Q: What surface does this 83-residue minibinder cover on its target, a DUF1801 domain-containing protein from Sneathiella?

Target: MPQYQIENLDIAALYQSYPQNVRHQLLSIRHTIFELSDSSDEIGDIHETLKWGYPSYETKRPKTGTPIRLQWLPKKSQYGVFVHCQTDLIARFRQDHPEQEVDKNRGILFSEKADCPKETIQNFLYQALTYHKSKDNHLSLK

Starting binder: QDEKKEEFLEKARKLWEKAKEAEKTDDEMDQIDFYDRVDELSDDAKELGLLRRYNFMDKLSKQPYSKENLKRIADFLKAFLSQ

Co-folded model of the target and the binder:
Amino acid sequence: MPQYQIENLDIAALYQSYPQNVRHQLLSIRHTIFELSDSSDEIGDIHETLKWGYPSYETKRPKTGTPIRLQWLPKKSQYGVFVHCQTDLIARFRQDHPEQEVDKNRGILFSEKADCPKETIQNFLYQALTYHKSKDNHLSLK
Amino acid sequence: QDEKKEEFLEKARKLWEKAKEAEKTDDEMDQIDFYDRVDELSDDAKELGLLRRYNFMDKLSKQPYSKENLKRIADFLKAFLSQ
């Protein structure tokens, strides 16, 4: 069987509705999320759901990170990787990658026709998937 | 536990105010902001054992964005805050 099959038919249909490169890039990012969970004891099980019409990836048993959403933005001709705007993940990413377009504190944006840089996104995804383990301001504040 | 309940009520109030702002825009990025906060409130409700509130928000989160569903969340929050 193919690794990391999409079991929710609505999510599968959503990805199939995307332009070819957007679908290819977002599915590649999706694959990396599952691979990181399989390869690291620091990351909980990945639960894939639809949230407000978008694929959402959460860690559970244990919850180790913050949710990741993968979105096509047809009005902007972009796709992106999104996290909660109250995290510092995008701020940290901007320090390391000032050339990459981001959306405030919530997302990394790519042109519909561009490939996302695999190693850069893998590092970002790892930080998001382990976000609660670092005891940062969003999890550890009294 | 009372401190977490007070934080829940404050988040619900702020989310109700954000729902009114979100009704005025079709910007997908403003929708992302709103949905992040709905997800946080839903998780808080589950942790606090507010299962009826959790189930309502969770059920709506499985539907795509629409102004109707945004209004339903706003009405839910208003009713909850009035109790």

A: It covers strands and loops bearing the target's aromatic W52 and F82, polar H84 and Q86, and positively charged K51, R69 and R106. The binder's second helix supplies most of the contacts. All structures and binding outcomes here are computed, with no experimental measurement behind them.

Q: Binder Y35, in the second helix, rests against target W52. How does Y35→W affect binding?

A: Predicted binding is about the same, so the start remains the running best. The new ring still meets W52. Binder D39, Y65 and I73 lose their contacts with it, while binder D43 gains a salt bridge to target K63, so gains may offset losses.

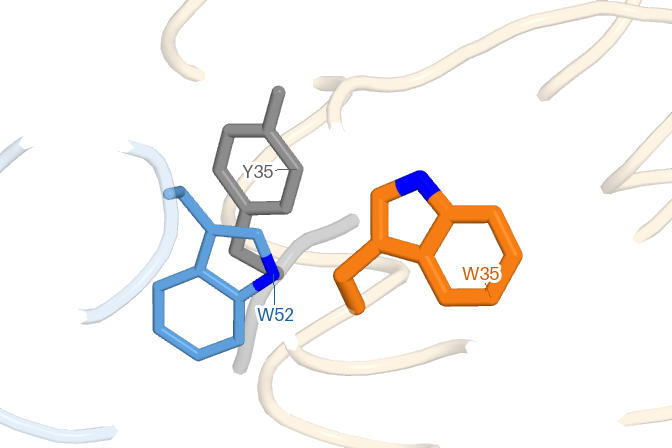
Y35→W beside target W52, with the old side chain gray, the new one orange and target residues blue. These views use one predicted model apiece and draw its polar contacts as dashes; only those that persist from model to model count as bonds in the text.

Q: In that helix, D33 pairs with target R106, D36 contacts target R69 and H84, and D39 hydrogen-bonds to target W52. Suppose D33→R, D36→V and D39→L were introduced. What would happen?

A: Binding would probably weaken greatly, and no reliable bound arrangement emerges. Removing acids and adding a positive charge likely suits this basic surface poorly, though the substitutions cannot be judged separately.

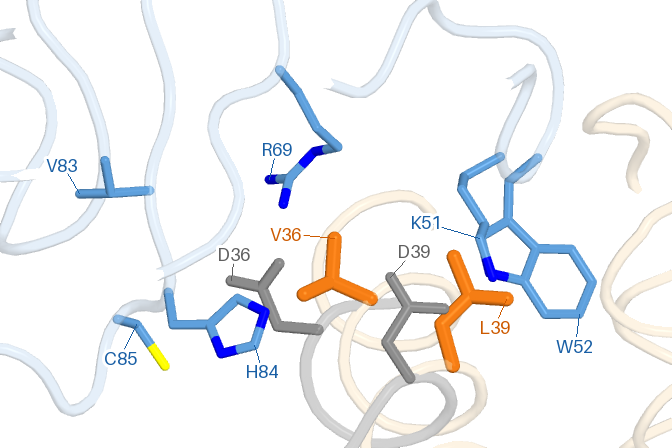
D36→V and D39→L laid onto the earlier pose, near target W52, R69 and H84.

Q: Binder E28, early in the second helix, only grazes target Y54. Does the E28→M design bind more tightly than the running best?

A: No, predicted binding is weaker, and the binder's placement becomes uncertain. The negative charge may matter, but so faint a contact does not explain the result.

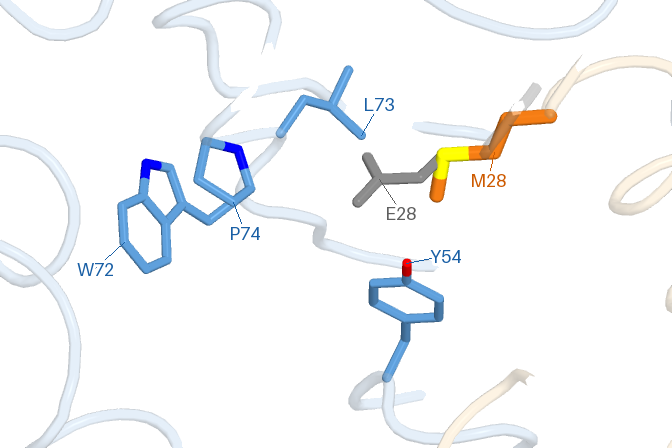
E28→M near target Y54, W72 and L73.

Q: Binder M29, in the second helix, nestles against target L73, F82 and R106. In the binder's loops, D26 has no stable contact and P64 brushes target W52 and G53. Do D26→W, M29→K and P64→L compromise recognition?

A: Yes, predicted recognition suffers badly, with no dependable complex. Lysine near target R106 could be repelled, although either loop substitution may contribute.

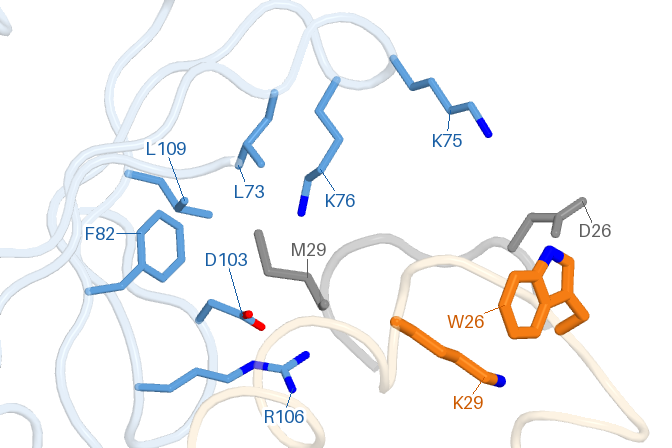
M29→K and D26→W laid onto the earlier pose, near target L73, F82 and R106.

Q: Binder D36 forms a salt bridge with target R69 and leans on H84. Does D36→E enhance binding?

A: Yes, predicted binding improves greatly, and this becomes the running best. E36 keeps both contacts. Target W52 gains binder I32 and M57 as neighbours while losing V38, D39 and I73. The longer acid may preserve the charge pair while letting the helices settle differently around W52.

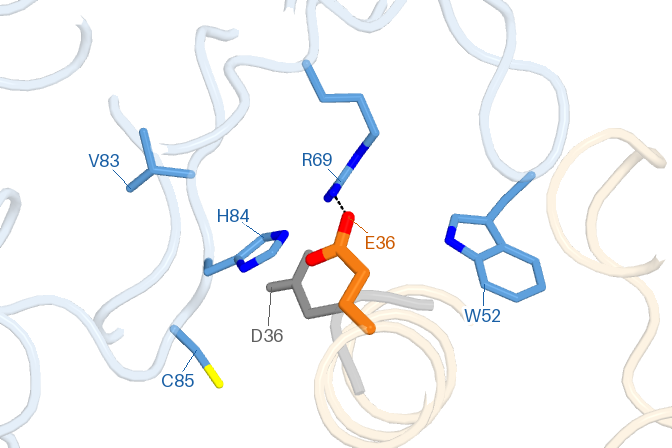
D36→E with target W52, R69 and H84.

Q: Binder D39 now forms a salt bridge with target K51. What is the effect of D39→S?

A: It is strongly unfavourable in the prediction. S39 makes no lasting contact, probably because serine is uncharged and too short to engage the lysine.

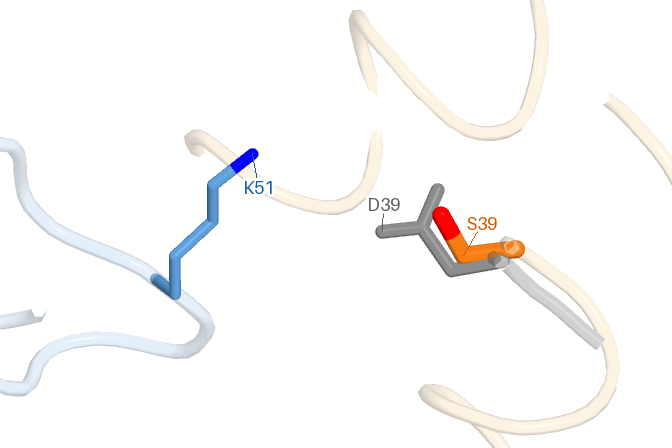
D39→S beside target K51.

Q: Binder S61, in the third helix, contacts target K51, as D39 does, and shares a backbone hydrogen bond with target W52. What would happen with D39→E and S61→W together?

A: Binding would probably be far weaker. E39 keeps the salt bridge but approaches the like-charged target E58. W61 only skims K51 and W52, and the backbone bonds from binder positions 61 and 65 to W52 disappear. Tryptophan may be too bulky here, though repulsion could also contribute.

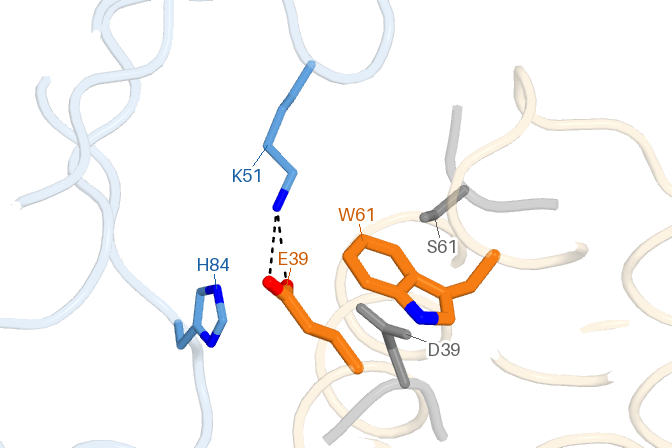
S61→W and D39→E near target K51 and H84, with the old binder laid onto the new pose.

Q: Binder F8, in the first helix, has no regular target contact, D39 pairs with target K51, and neighbouring E40 hydrogen-bonds to target Q86. Does a design with F8→M, D39→Y and E40→D bind more tightly?

A: Yes, it is predicted to, and it becomes the running best. Y39 lies against K51, D40 hydrogen-bonds to target H84, and M8 stays off the interface. Binder D27 gains a salt bridge to target R106, while binder E36 trades its R69 bridge for hydrogen bonds to target W52 and H84. Tyrosine may replace charge pairing with packing along the lysine, but no substitution can take sole credit.

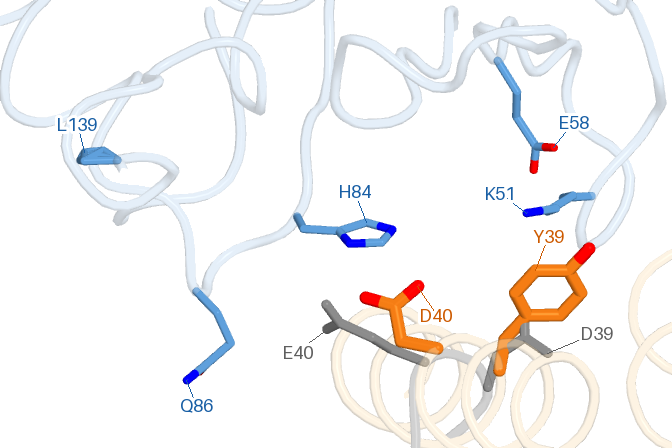
E40→D and D39→Y with target K51, H84 and Q86.

Q: In the binder's third helix, M57 presses against target W52 and L60 lightly touches it. Do M57→F and L60→W compromise recognition?

A: Yes, severely, according to the prediction. W60 reaches W52, but F57 loses contact and binder D27 parts from target R106. The larger, stiffer side chains may shift how the binder sits.

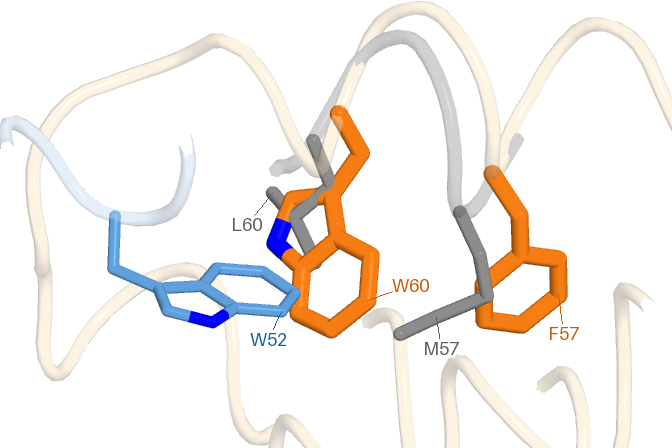
L60→W and M57→F around target W52.

Q: Binder loop residue Y65 bonds backbone to backbone with target W52. Does Y65→P enhance binding?

A: No, it reduces predicted binding. P65 touches W52, but the hydrogen bond is gone. Proline lacks an amide hydrogen and restricts the backbone. Since the Y35→W design loses the same bond without a net cost, loop shape may matter too.

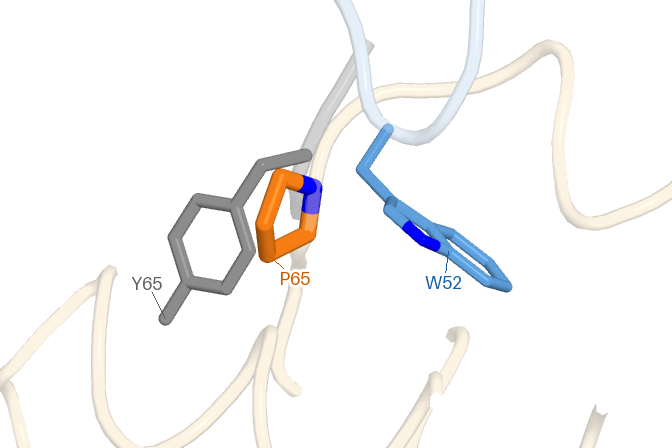
Y65→P beside target W52.

Q: Binder D27, in the loop before the second helix, pairs with target R106. How would you characterise D27→M?

A: Predicted binding suffers greatly, and the binder has no well-defined position on the target. Losing a negative charge near the arginine is a plausible cause.

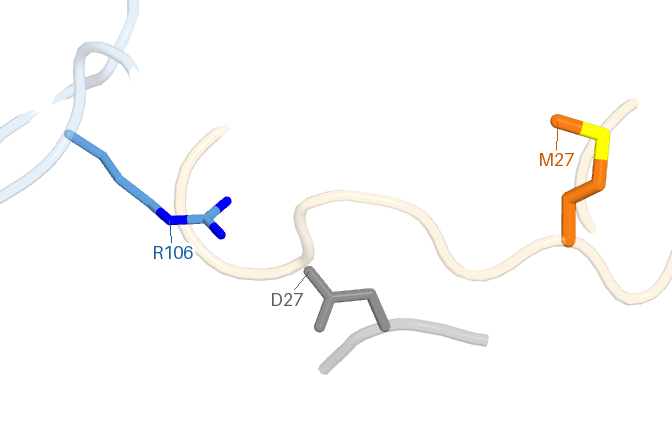
D27→M laid onto the earlier pose, beside target R106.

Q: Binder L60 makes only glancing contact with target W52. Suppose L60→G were introduced. What would happen?

A: Binding would probably weaken sharply. G60 just brushes target L50, and binder D27 and Y39 lose their contacts with target R106 and K51, respectively. Leucine may support the binder's own structure, whereas glycine removes packing and tends to loosen helices.

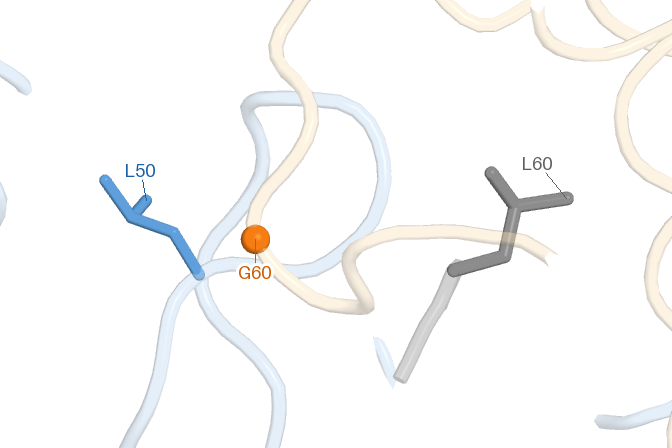
L60→G near target L50, with the old binder laid onto the new pose.

Q: Binder D30, in the second helix, pairs with target K104 and R106. E36 hydrogen-bonds to target W52 and H84, and S61 sits against target K51 and W52. Does combining D30→R, E36→H and S61→W give tighter binding?

A: No, predicted binding is far weaker, with no trustworthy docking arrangement. Reversed charge, a lost acid and crowding at position 61 could each contribute.

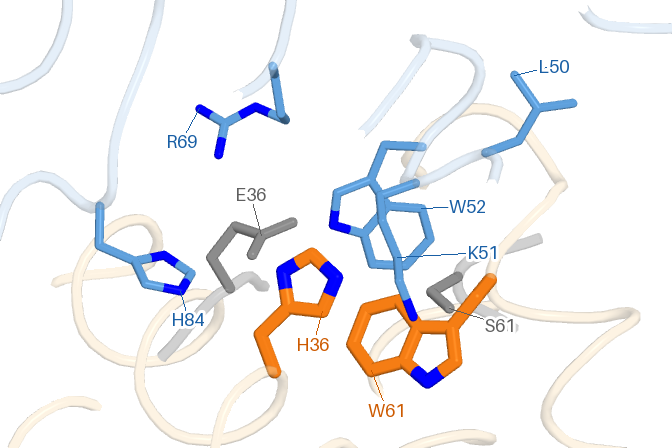
S61→W and E36→H with target K51, W52, R69 and H84.

Q: Binder Y35 still rests on target W52, while D44, further along the helix, has no consistent target partner. Do Y35→F and D44→M compromise recognition?

A: No, predicted recognition improves, making this the running best. F35 keeps the W52 contact, M44 stays clear of the target, and binder E36 loses its hydrogen bond to target H84. A less polar ring may suit W52, but the contacts neither explain the gain nor show which substitution provides it.

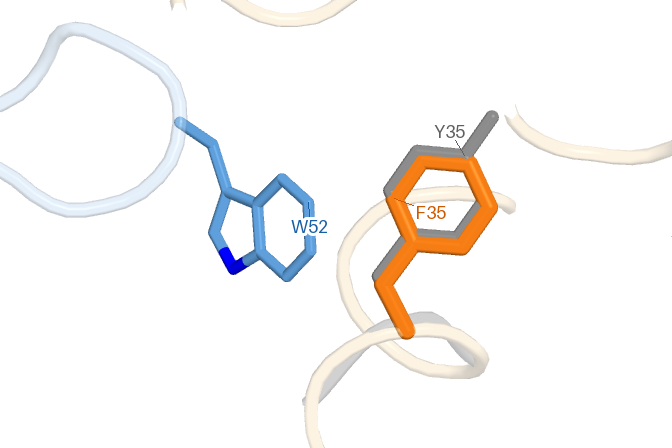
Y35→F beside target W52.

Q: Binder D30 pairs with target K104 and R106, D33 contacts target C85 and R106, and D43, in the same helix, grazes target K63. Do D30→E, D33→E and D43→N enhance binding?

A: No, they greatly reduce predicted binding. Both glutamates keep their salt bridges, while N43 has no stable contact. Binder M29 loses its backbone hydrogen bond to R106, and binder M57 leaves target W52. The longer acids may displace the helix, although the lost charge at position 43 could also matter.

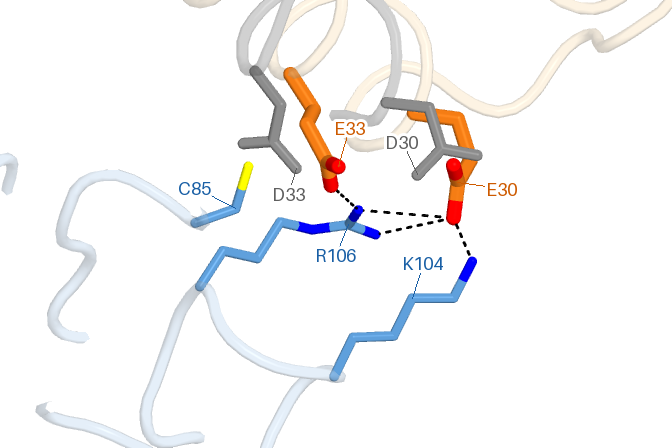
D33→E and D30→E with target C85, K104 and R106.

Q: Binder M29 now fits against target Q71, F82 and R106, with a backbone hydrogen bond to R106. What effect does M29→G have?

A: Predicted binding suffers. G29 keeps the backbone bond and binder D27 gains a salt bridge to target K104, but the packing disappears. This suggests that methionine's side chain contributes by filling that patch.

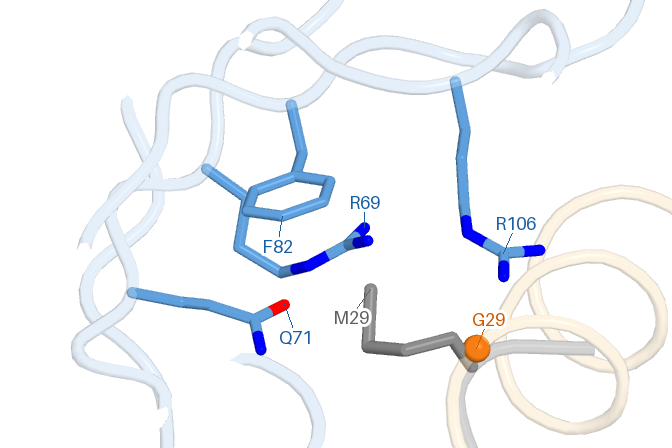
M29→G with target Q71, F82 and R106.

Q: Which design is best overall?

A: It carries F8→M, Y35→F, D36→E, D39→Y, E40→D and D44→M. Its interface is confidently modelled, and its predicted binding is far better than that of the start.

Final binder: QDEKKEEMLEKARKLWEKAKEAEKTDDEMDQIDFFERVYDLSDMAKELGLLRRYNFMDKLSKQPYSKENLKRIADFLKAFLSQ

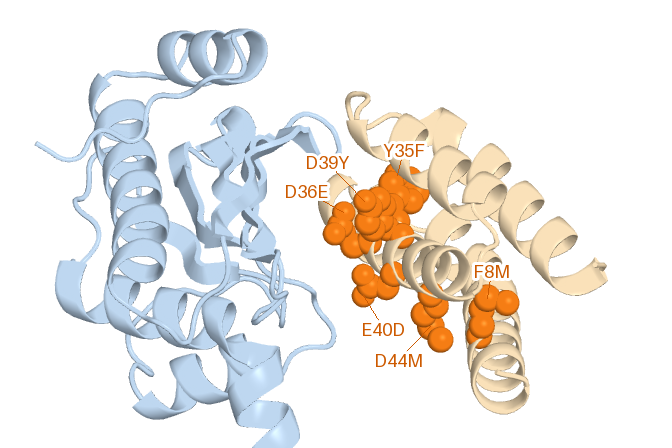
The final complex, with the target pale blue, the binder pale orange and side chains that differ from the start as orange spheres.

Q: What does this target want from a binder?

A: The predictions favour surrounding target W52 with the binder's hydrophobic I32, F35 and M57, backed by backbone hydrogen bonds from a small S61 and from Y65. Near target K104 and R106, they favour the binder's acidic D27, D30 and D33, with M29 reaching target F82 and E28 hydrogen-bonding to target Y54.

The clearest single predicted gain comes from the longer acid at binder position 36. Binder position 39 appears to need a side chain that reaches target K51, as aspartate and tyrosine do, while binder D40 offers target H84 a hydrogen bond.

The predictions disfavour removing the acids at binder positions 27 and 28, glycine at 29 or 60, serine at 39 and proline at 65. On the less direct evidence of combined substitutions, they also argue against positive charges facing target R106, longer acids at binder positions 30 and 33, and bulky aromatics at 57, 60 and 61.